# Sequential redesign of a minibinder against a DUF507 family protein

The target was a bacterial DUF507 family protein, and the binder was a 71-residue minibinder. All structures and outcomes below were computed, so every statement about binding is a prediction from models and not a measurement.

Target sequence: MEKYPEQSIAEKINKIVEETFKMIKDLEENKRIKILGTEEEIKKKLGLMFKKESEKKVEKDKSIWEASVAVREFLENALSEGLLEIQGESSEEKETNHTLLIERIKNNIYKFRSYWQF

Starting binder sequence: SKREKRLIKMVLDANADLMKLMKFDKKNVAEVEKYVIKLAKEGKSAAQVIKLGSQLIMEIGLKKEEEAKNQ

Folding the sequences together gives this model.
């Protein structure tokens, strides 16, 4: 836990957005995906996703299903808008990289929900 | 086997930060590795192994969190 006892939800969102974008850049460095949009465009969509997640957290649970839906919505939008592209020399490799991206983002939703340490 | 080792590495690397955050011990990691080997022997694709292996990691982590609340 951090020494500072309180962070606003906006500060927590900004922190996890930065961390998630850094992870996306790491995946690009490893040739799993290609970043086609601007940092601002991608972070804006990540911010919307995490904001929506913070609103659900008030009522509820840590359902794996709900996290999967949130990630798939983000990714469908980012891919359809041409902000990200899944890389791979075969359909199997593309499927692997697509799944890897989904699971990495999903893990950050759980980090946001449960434990936040940096 | 070589494939099994490669798949274990992919699952563990993909989830390294989460496992550190949730304080996975050697028993937790061994459970994940055993499951990945089982999936590989069943002929699951790399995508399936990553998805299912990551799902087990999250389930273990949530269980550890619940146990911590009861202490």
């Amino acid at each position: 836990m951090e020494k500072y006892p309180e962070q606003s939800i906006a500060e927590k969102i900004n922190k996890i957005v930065e961390e998630t974008f850094k992870m996306i850049k790491d995946l690009e460095e490893n040739k799993r995906i290609k970043i086609l949009g601007t940092e601002e465009e991608i972070k804006k969509k990540l911010g919307l996703m995490f904001k929506k997640e913070s609103e659900k957290k008030v009522e509820k649970d840590k359902s794996i299903w709900e996290a999967s839906v949130a990630v798939r919505e983000f990714l469908e939008n980012a891919l359809s808008e041409g902000l990200l592209e899944i890389q791979g020399e075969s359909s199997e490799e593309k499927e692997t990289n697509h799944t890897l991206l989904i699971e990495r983002i999903k893990n950050n939703i759980y980090k946001f929900r449960s434990y936040w340490q940096f | 086997s070589k494939r099994e080792k490669r798949l274990i590495k992919m699952v563990l690397d993909a989830n390294a930060d989460l496992m550190k955050l949730m304080k996975f011990d050697k028993k937790n990691v061994a459970e994940v590795e055993k499951y990945v080997i089982k999936l590989a022997k069943e002929g699951k694709s790399a995508a399936q192994v990553i998805k299912l292996g990551s799902q087990l990691i999250m389930e273990i982590g949530l269980k550890k969190e619940e146990e911590a609340k009861n202490q």

The site lay on helical parts of the target: Lys62 and Ile64 in one stretch, and residues between Glu95 and Ser114 in another. It mixed a few nonpolar side chains (Ile64, Leu100, Tyr110) with many polar or charged ones, among them Glu95, Thr96, Thr99, Glu103, Arg104, Lys106, Asn107 and Lys111.

The binder used two helices. From helix 1, Asn15 hydrogen-bonded to target Asn107, Leu18 packed against the same residue, and Leu21 lay against Lys111. From helix 3, Ala46 met Thr96, Ala47 met Glu95, Ile50 touched Thr99 and Glu103, Ser54 touched Glu103, and Met58 covered Ile64 and Tyr110. Binder Lys51 sat near target Arg72, a pairing of like charges.

Each design below carried one or two replacements in the working design, the best found up to that point.

## 1. Ala14Gln and Leu62Trp

This design combined Ala14Gln on helix 1 with Leu62Trp on helix 3. Its predicted binding was weaker, and the working design was kept. Ala14 had only grazed target Leu100, Arg104 and Asn107, whereas Gln14 hydrogen-bonded to Arg104 and to the backbone of Leu100. Leu62 had made no lasting contact; Trp62 lay against Lys60. The binder also shifted, bringing its Glu59 onto Ile64. The added contacts do not explain the loss, and the two replacements cannot be separated.

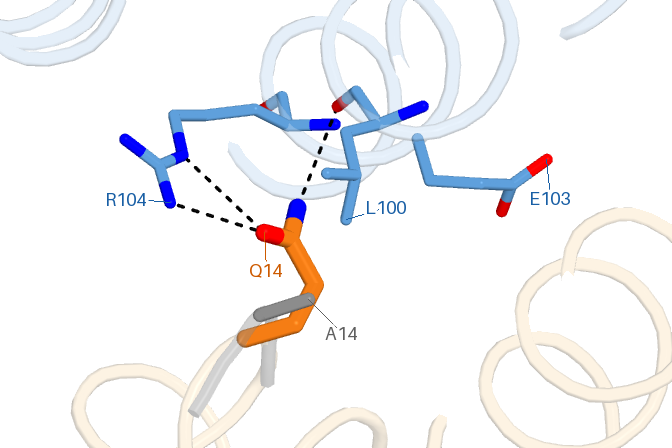
Close-up of Ala14Gln, with the old side chain in gray, the new one in orange and target residues Leu100, Glu103 and Arg104 in blue. Dashes in these pictures mark polar contacts in a single prediction; a bond that most other predictions lack is treated as absent in the text.

## 2. Ala47His

The single replacement here was Ala47His, on helix 3. Predicted affinity fell sharply, so Ala47 stayed. Both side chains packed against target Glu95, and the contacts alone do not account for the size of the drop. Histidine is much larger than alanine, and its bulk may have been poorly accommodated.

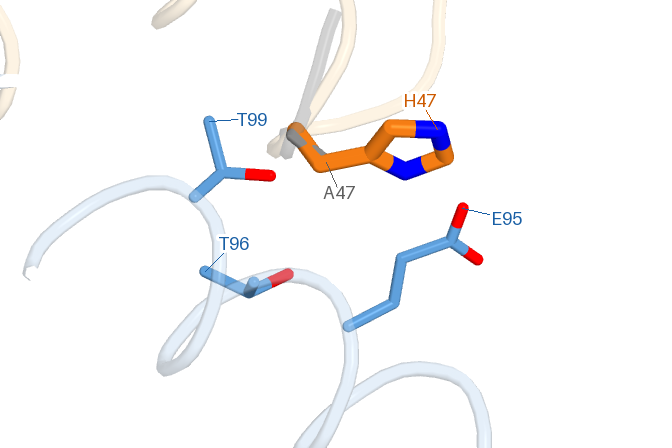
Close-up of Ala47His beside target residues Glu95, Thr96 and Thr99.

## 3. Leu18Ser and Ala47Phe

Leu18Ser on helix 1 was paired with Ala47Phe on helix 3. Predicted binding was much weaker, and neither replacement was carried forward. In the working design Leu18 packed on target Asn107 and Ala47 on Glu95. The model gave no reliable placement for the new binder, so its contacts cannot be described. Serine offers less nonpolar surface than leucine, and phenylalanine far more bulk than alanine; either change may have contributed.

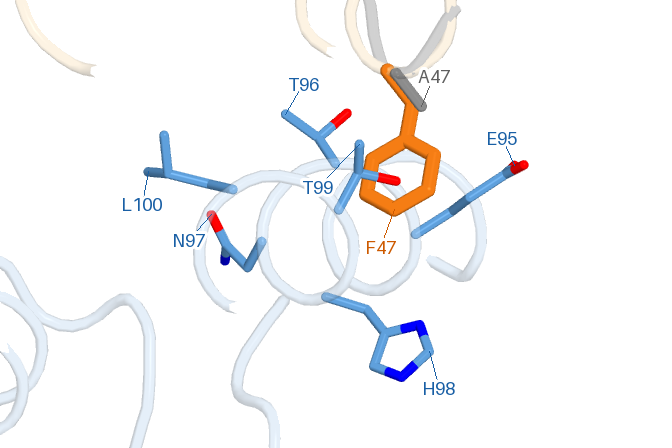
Close-up of Ala47Phe, laid onto the earlier design's pose, with target residues Glu95 to Leu100.

## 4. Ala46Gln

Ala46Gln changed one residue of helix 3. Predicted binding was stronger, and the design became the working design, with Gln46 in place. Alanine and glutamine both packed on target Thr96, so the list of contacts did not change. A likely reason for the gain is that a longer, polar side chain suits the polar threonine better than a small methyl group does.

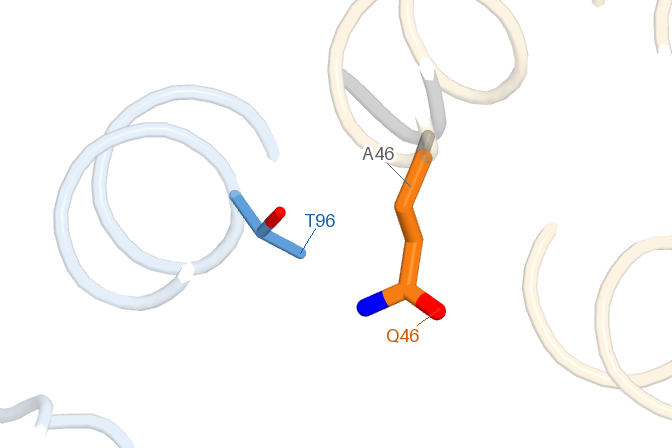
Close-up of Ala46Gln beside target residue Thr96.

## 5. Ala14Gln and Ala47Met

Ala14Gln returned, this time with Ala47Met. Predicted affinity dropped steeply, and both alanines were retained. They had made a glancing contact with Leu100, Arg104 and Asn107 (Ala14) and a packing contact with Glu95 (Ala47). No dependable pose emerged for the variant. Methionine, like histidine, is larger than alanine, which may have mattered at position 47, but the pair leaves the cause open.

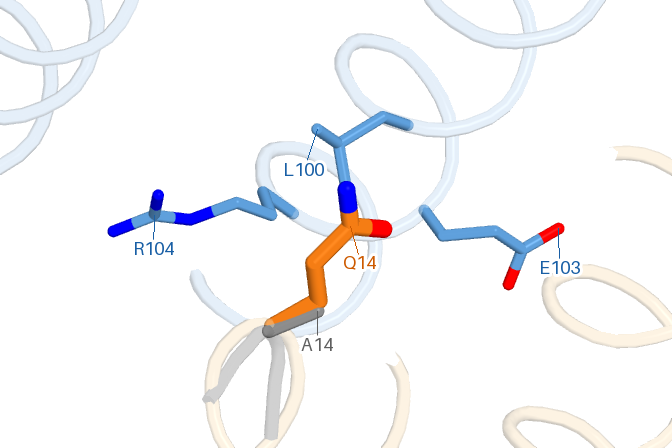
Close-up of Ala14Gln, laid onto the earlier design's pose, with target residues Leu100, Glu103 and Arg104.

## 6. Asn15Leu and Leu62Tyr

Here Asn15Leu on helix 1 accompanied Leu62Tyr on helix 3. Predicted binding was far weaker, and the working design stood. Asn15 had hydrogen-bonded to target Asn107, while Leu62 now packed on Ile64. The modelled position of the variant was too uncertain to read. Leucine's side chain cannot form a hydrogen bond, so losing that link to Asn107 is a plausible part of the cause.

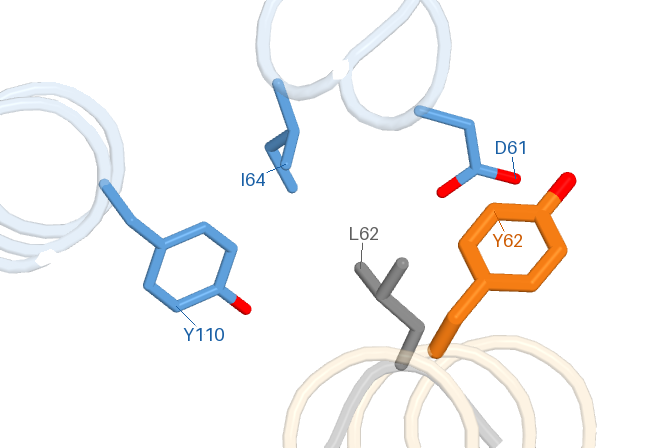
Close-up of Leu62Tyr, laid onto the earlier design's pose, with target residues Asp61, Ile64 and Tyr110.

## 7. Ile50Ala

Ile50Ala shortened a side chain in the middle of helix 3. Predicted affinity fell by a large margin, and Ile50 was kept. The isoleucine had packed on target Thr99 and Leu100; with alanine, the model no longer placed the binder with confidence. The likeliest reason is the loss of nonpolar surface, since alanine has too little to replace what isoleucine offered.

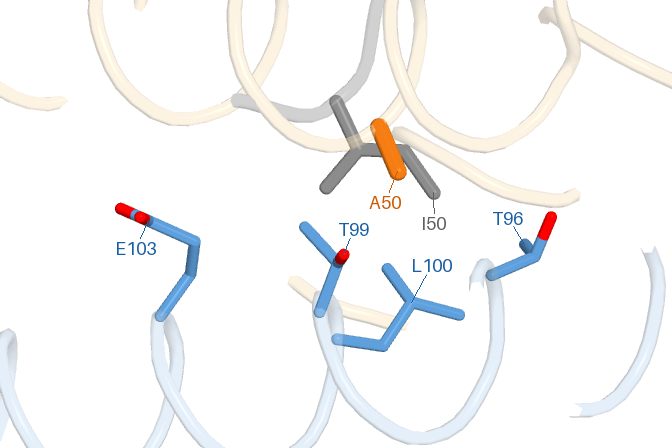
Close-up of Ile50Ala with target residues Thr96, Thr99, Leu100 and Glu103.

## 8. Leu18Lys and Leu62Phe

Leu18Lys and Leu62Phe were introduced together. Predicted binding was much weaker, and both leucines remained. Lys18 still packed on target Asn107 and even added a hydrogen bond to it, while Phe62 kept the packing on Ile64. Contacts were therefore preserved. One possible reason is charge: Lys18 brought a positive group to a region that already holds Arg104, Lys106 and Lys111.

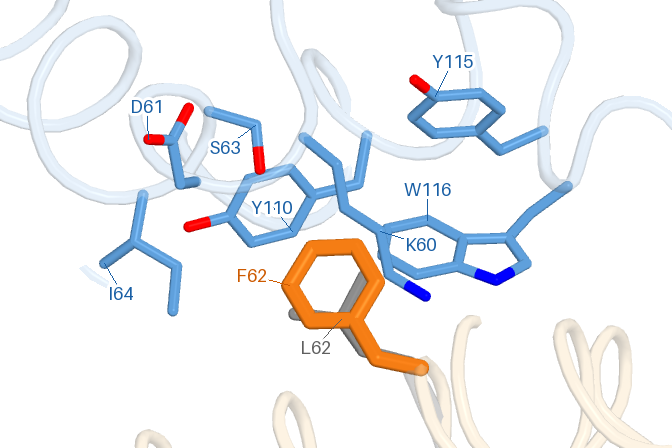
Close-up of Leu62Phe with nearby target residues including Lys60, Ile64, Tyr110 and Trp116.

## 9. Asp17Phe

Asp17Phe replaced an acidic residue of helix 1 with an aromatic one. The predicted affinity was far lower, so Asp17 was kept. Asp17 had no stable contact in the model, whereas Phe17 packed on target Lys111. Even so, the new contact came at the price of a negative charge near a positive lysine, which may be why it did not help.

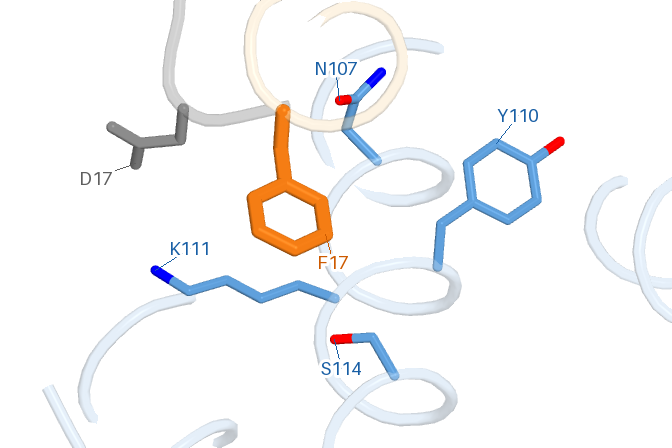
Close-up of Asp17Phe with target residues Asn107, Tyr110, Lys111 and Ser114.

## 10. Ala14Pro

Ala14Pro placed a proline within helix 1. Predicted binding weakened greatly, and the working design was unchanged. Ala14 had only brushed Leu100, Arg104 and Asn107, so little direct contact was at stake. No trustworthy pose was obtained. Proline tends to disrupt helices, and damage to helix 1 itself is the probable reason.

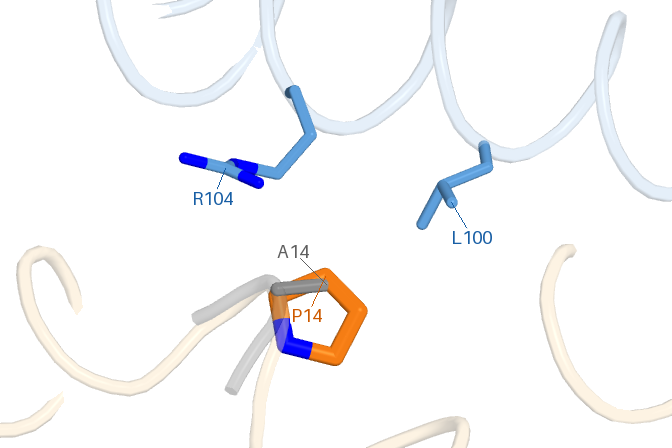
Close-up of Ala14Pro beside target residues Leu100 and Arg104.

## 11. Asn15Ala and Leu62Gly

Asn15Ala and Leu62Gly both trimmed side chains. This design, too, had much weaker predicted binding and was set aside. It removed the side chain that hydrogen-bonded to target Asn107 and the one that packed on Ile64, and the model could not settle the binder's position. Both losses are plausible causes, and the design does not divide the effect between them.

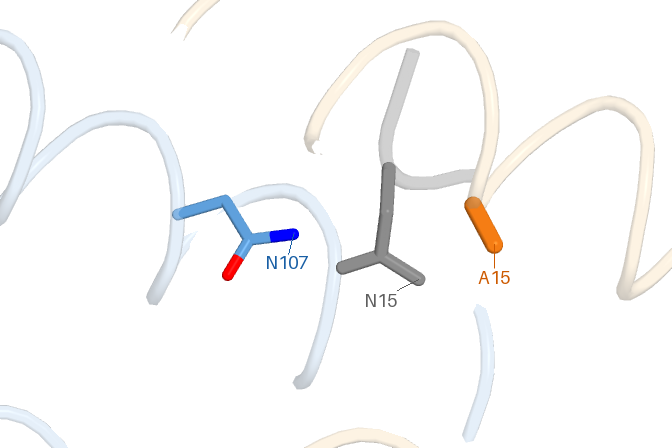
Close-up of Asn15Ala, laid onto the earlier design's pose, with target residue Asn107.

## 12. Leu18Thr and Ala47Ser

Leu18Thr and Ala47Ser put small polar groups on both helices. Predicted affinity fell, though less drastically than in many earlier designs, and the working design was kept. Thr18 exchanged packing on target Asn107 for a hydrogen bond to it; Ser47 held its packing on Glu95 and gained a hydrogen bond there. The lost nonpolar surface at position 18 may have outweighed these gains.

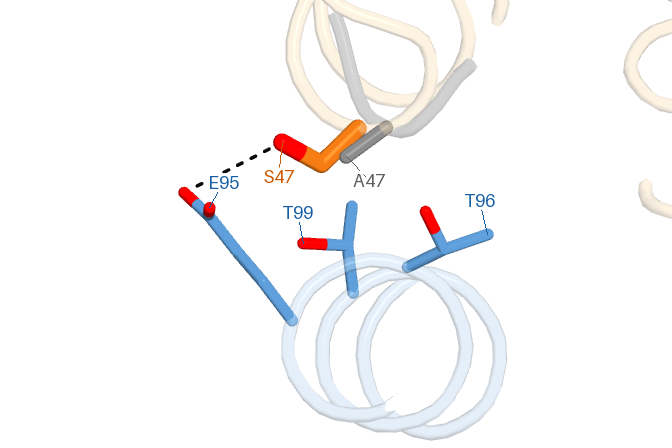
Close-up of Ala47Ser with target residues Glu95, Thr96 and Thr99.

## 13. Met22Phe and Gln46Glu

Met22Phe on helix 1 was combined with Gln46Glu on helix 3. Predicted binding was stronger, and both replacements entered the working design. Glu46 kept the packing on target Thr96 and added a hydrogen bond to it, a reasonable source of the gain. Position 22 touched nothing steadily before or after, yet a contribution from Phe22 cannot be excluded. Nearby, Leu21 moved its packing from Lys111 to Ser114.

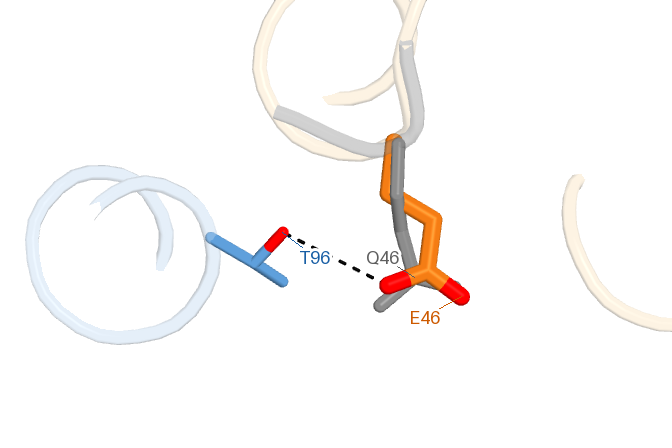
Close-up of Gln46Glu beside target residue Thr96.

## 14. Ala14Ile and Met58Lys

Ala14Ile was joined by Met58Lys. Predicted affinity rose, and the pair was carried forward. Ile14 kept the backbone hydrogen bond to target Asn107 and added packing on Leu100 and Arg104. Lys58 still covered Ile64 and Tyr110, reached Lys106, hydrogen-bonded to Asn107 and formed a salt bridge with Glu103. In exchange, Asp17 lost a salt bridge with Lys111, and Ile50 its packing on Leu100. The opposite charges of Lys58 and Glu103 probably helped, but the two replacements were not tested apart.

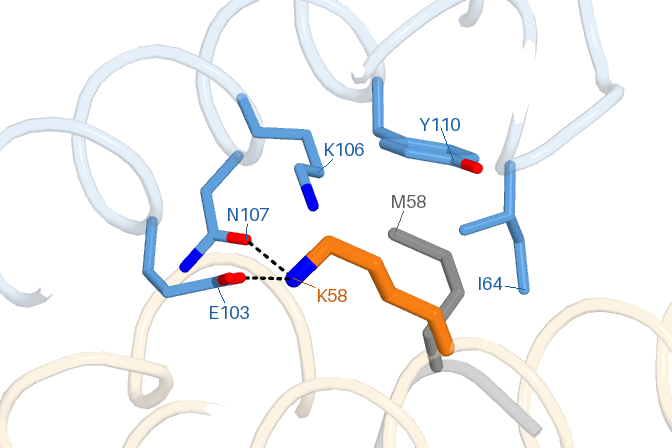
Close-up of Met58Lys with target residues Ile64, Glu103, Lys106, Asn107 and Tyr110.

## 15. Lys69Tyr

Lys69Tyr lay near the end of helix 3. Predicted binding was essentially unchanged, and the working design kept its lysine. Neither side chain held a lasting contact with the target, which fits the absence of an effect.

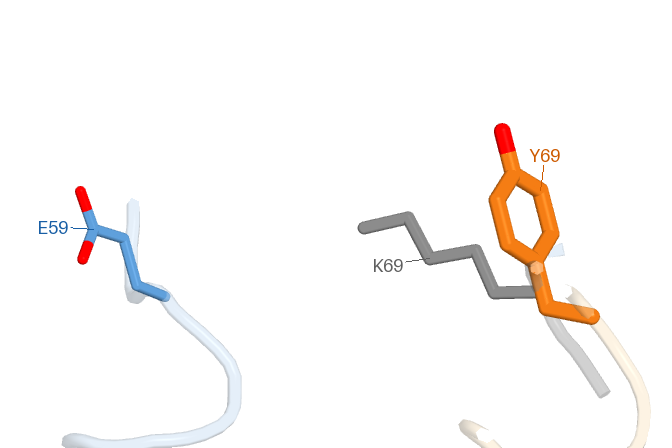
Close-up of Lys69Tyr with target residue Glu59.

## 16. Asn15Ile

Asn15Ile was made alone. Predicted binding was far weaker, and Asn15 was retained. The hydrogen bond to target Asn107 disappeared, and Ile15 found no steady contact in its place. Ser54 gained a hydrogen bond to Glu103, evidently without compensating. A nonpolar side chain cannot replace the polar link to Asn107, the likely reason for the fall.

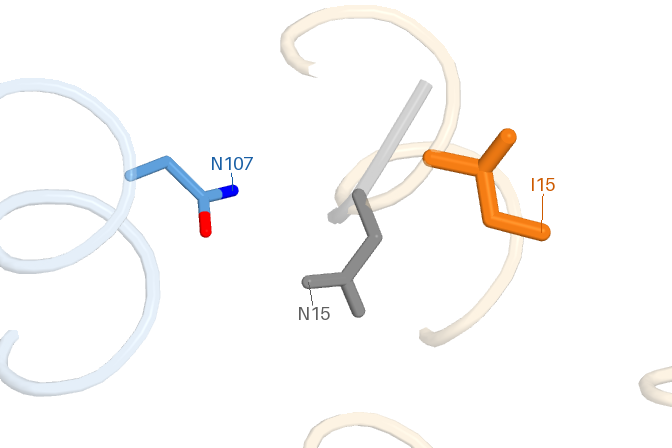
Close-up of Asn15Ile beside target residue Asn107.

## 17. Asp17Ala

Asp17Ala removed the acidic group from helix 1. Predicted affinity fell, and Asp17 stayed. The aspartate made only marginal contact with target Lys111, and alanine made none. Loss of a favorable negative charge near the lysine is a reasonable inference, and it also fits the result for Phe17.

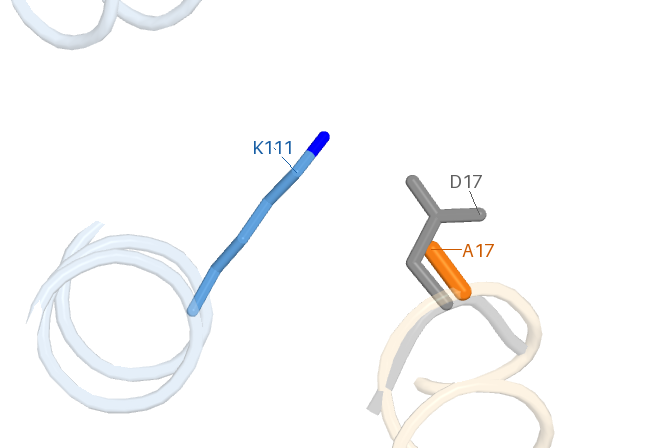
Close-up of Asp17Ala beside target residue Lys111.

## 18. Ile14Arg and Ser54Phe

Ile14Arg and Ser54Phe changed both helices. Predicted binding was much weaker, and neither was adopted. The binder took a different pose: Arg14 packed on target Glu95 and His98 and formed a salt bridge with Glu95, while its backbone hydrogen-bonded to Arg72. Phe54 left Glu103 for Arg72 and Glu73. The large new side chains may not have fitted the original arrangement, though their separate effects are unknown.

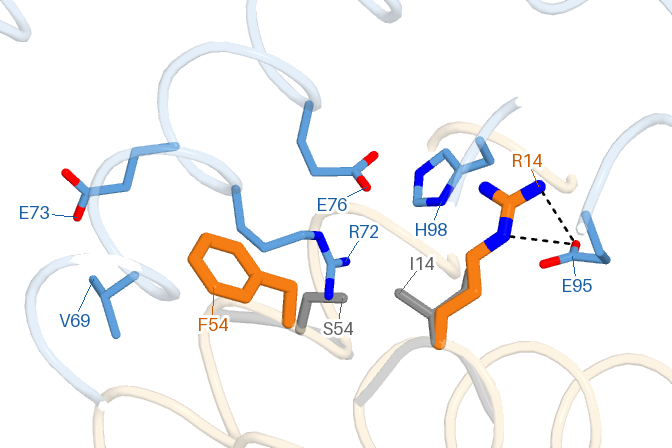
Close-up of Ile14Arg and Ser54Phe, with the old binder laid onto the new pose and target residues including Arg72, Glu73, Glu95 and His98.

## 19. Ser54Asn

Ser54Asn enlarged a small polar residue of helix 3. Predicted affinity fell heavily, so Ser54 was kept. Asn54 still packed on target Glu103 and gained a hydrogen bond to it, and Asp17 regained its salt bridge with Lys111. However, Glu46 lost its hydrogen bond to Thr96. The greater size of asparagine may have disturbed the fit, but the contacts explain the large drop only in part.

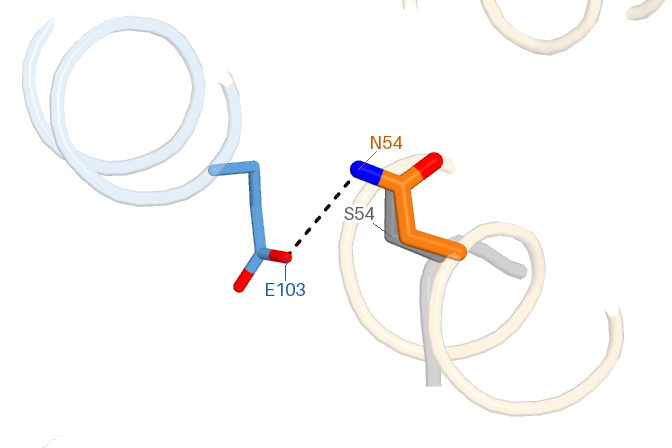
Close-up of Ser54Asn beside target residue Glu103.

## The best design

The best design was the one that had gained Ala14Ile and Met58Lys, on top of Met22Phe and glutamate at position 46. Its predicted binding was far stronger than that of the starting binder, and its interface was modelled with confidence.

Final binder sequence: SKREKRLIKMVLDINADLMKLFKFDKKNVAEVEKYVIKLAKEGKSEAQVIKLGSQLIKEIGLKKEEEAKNQ

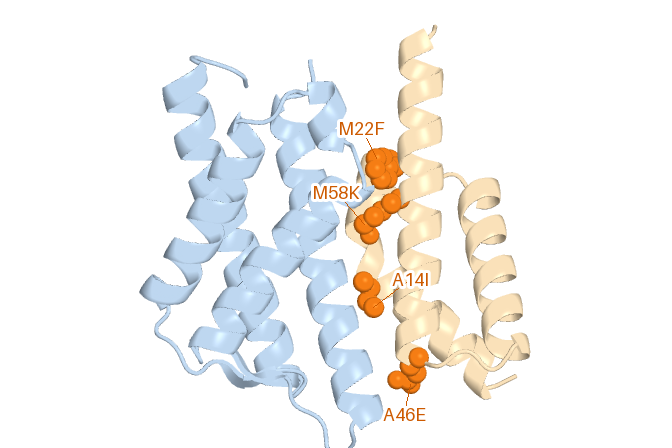
The whole final complex, with the target in pale blue, the binder in pale orange and the side chains that differ from the start as orange spheres.

## What this target wants from a binder

The predictions favor a polar anchor at the center of helix 1. Asn15 hydrogen-bonded to target Asn107, and leucine, alanine and isoleucine all accompanied large losses, isoleucine on its own. Beside it, they favor leucine at position 18, where serine, lysine and threonine fared worse, though always with a second replacement. An acidic residue is favored at position 17, near Lys111. At position 14, isoleucine over Leu100 and Arg104 appeared in the best design, but only together with Lys58; proline is best avoided.

On helix 3, the predictions favor a nonpolar side chain of isoleucine's size at position 50, against Thr99, and a polar one at position 46, against Thr96. Small residues are favored at positions 47 and 54, beside Glu95 and Glu103: His47 and Asn54 each cost much alone, even with contacts retained. Lysine at position 58 suits the mixed surface of Ile64, Tyr110 and Glu103, with its share of the gain unproven. Leu62 is best left on Ile64, although its replacements were never tested alone.

More contacts did not reliably mean stronger predicted binding. The models favor matching charge, polarity and size at each position over simply adding bulk or hydrogen bonds.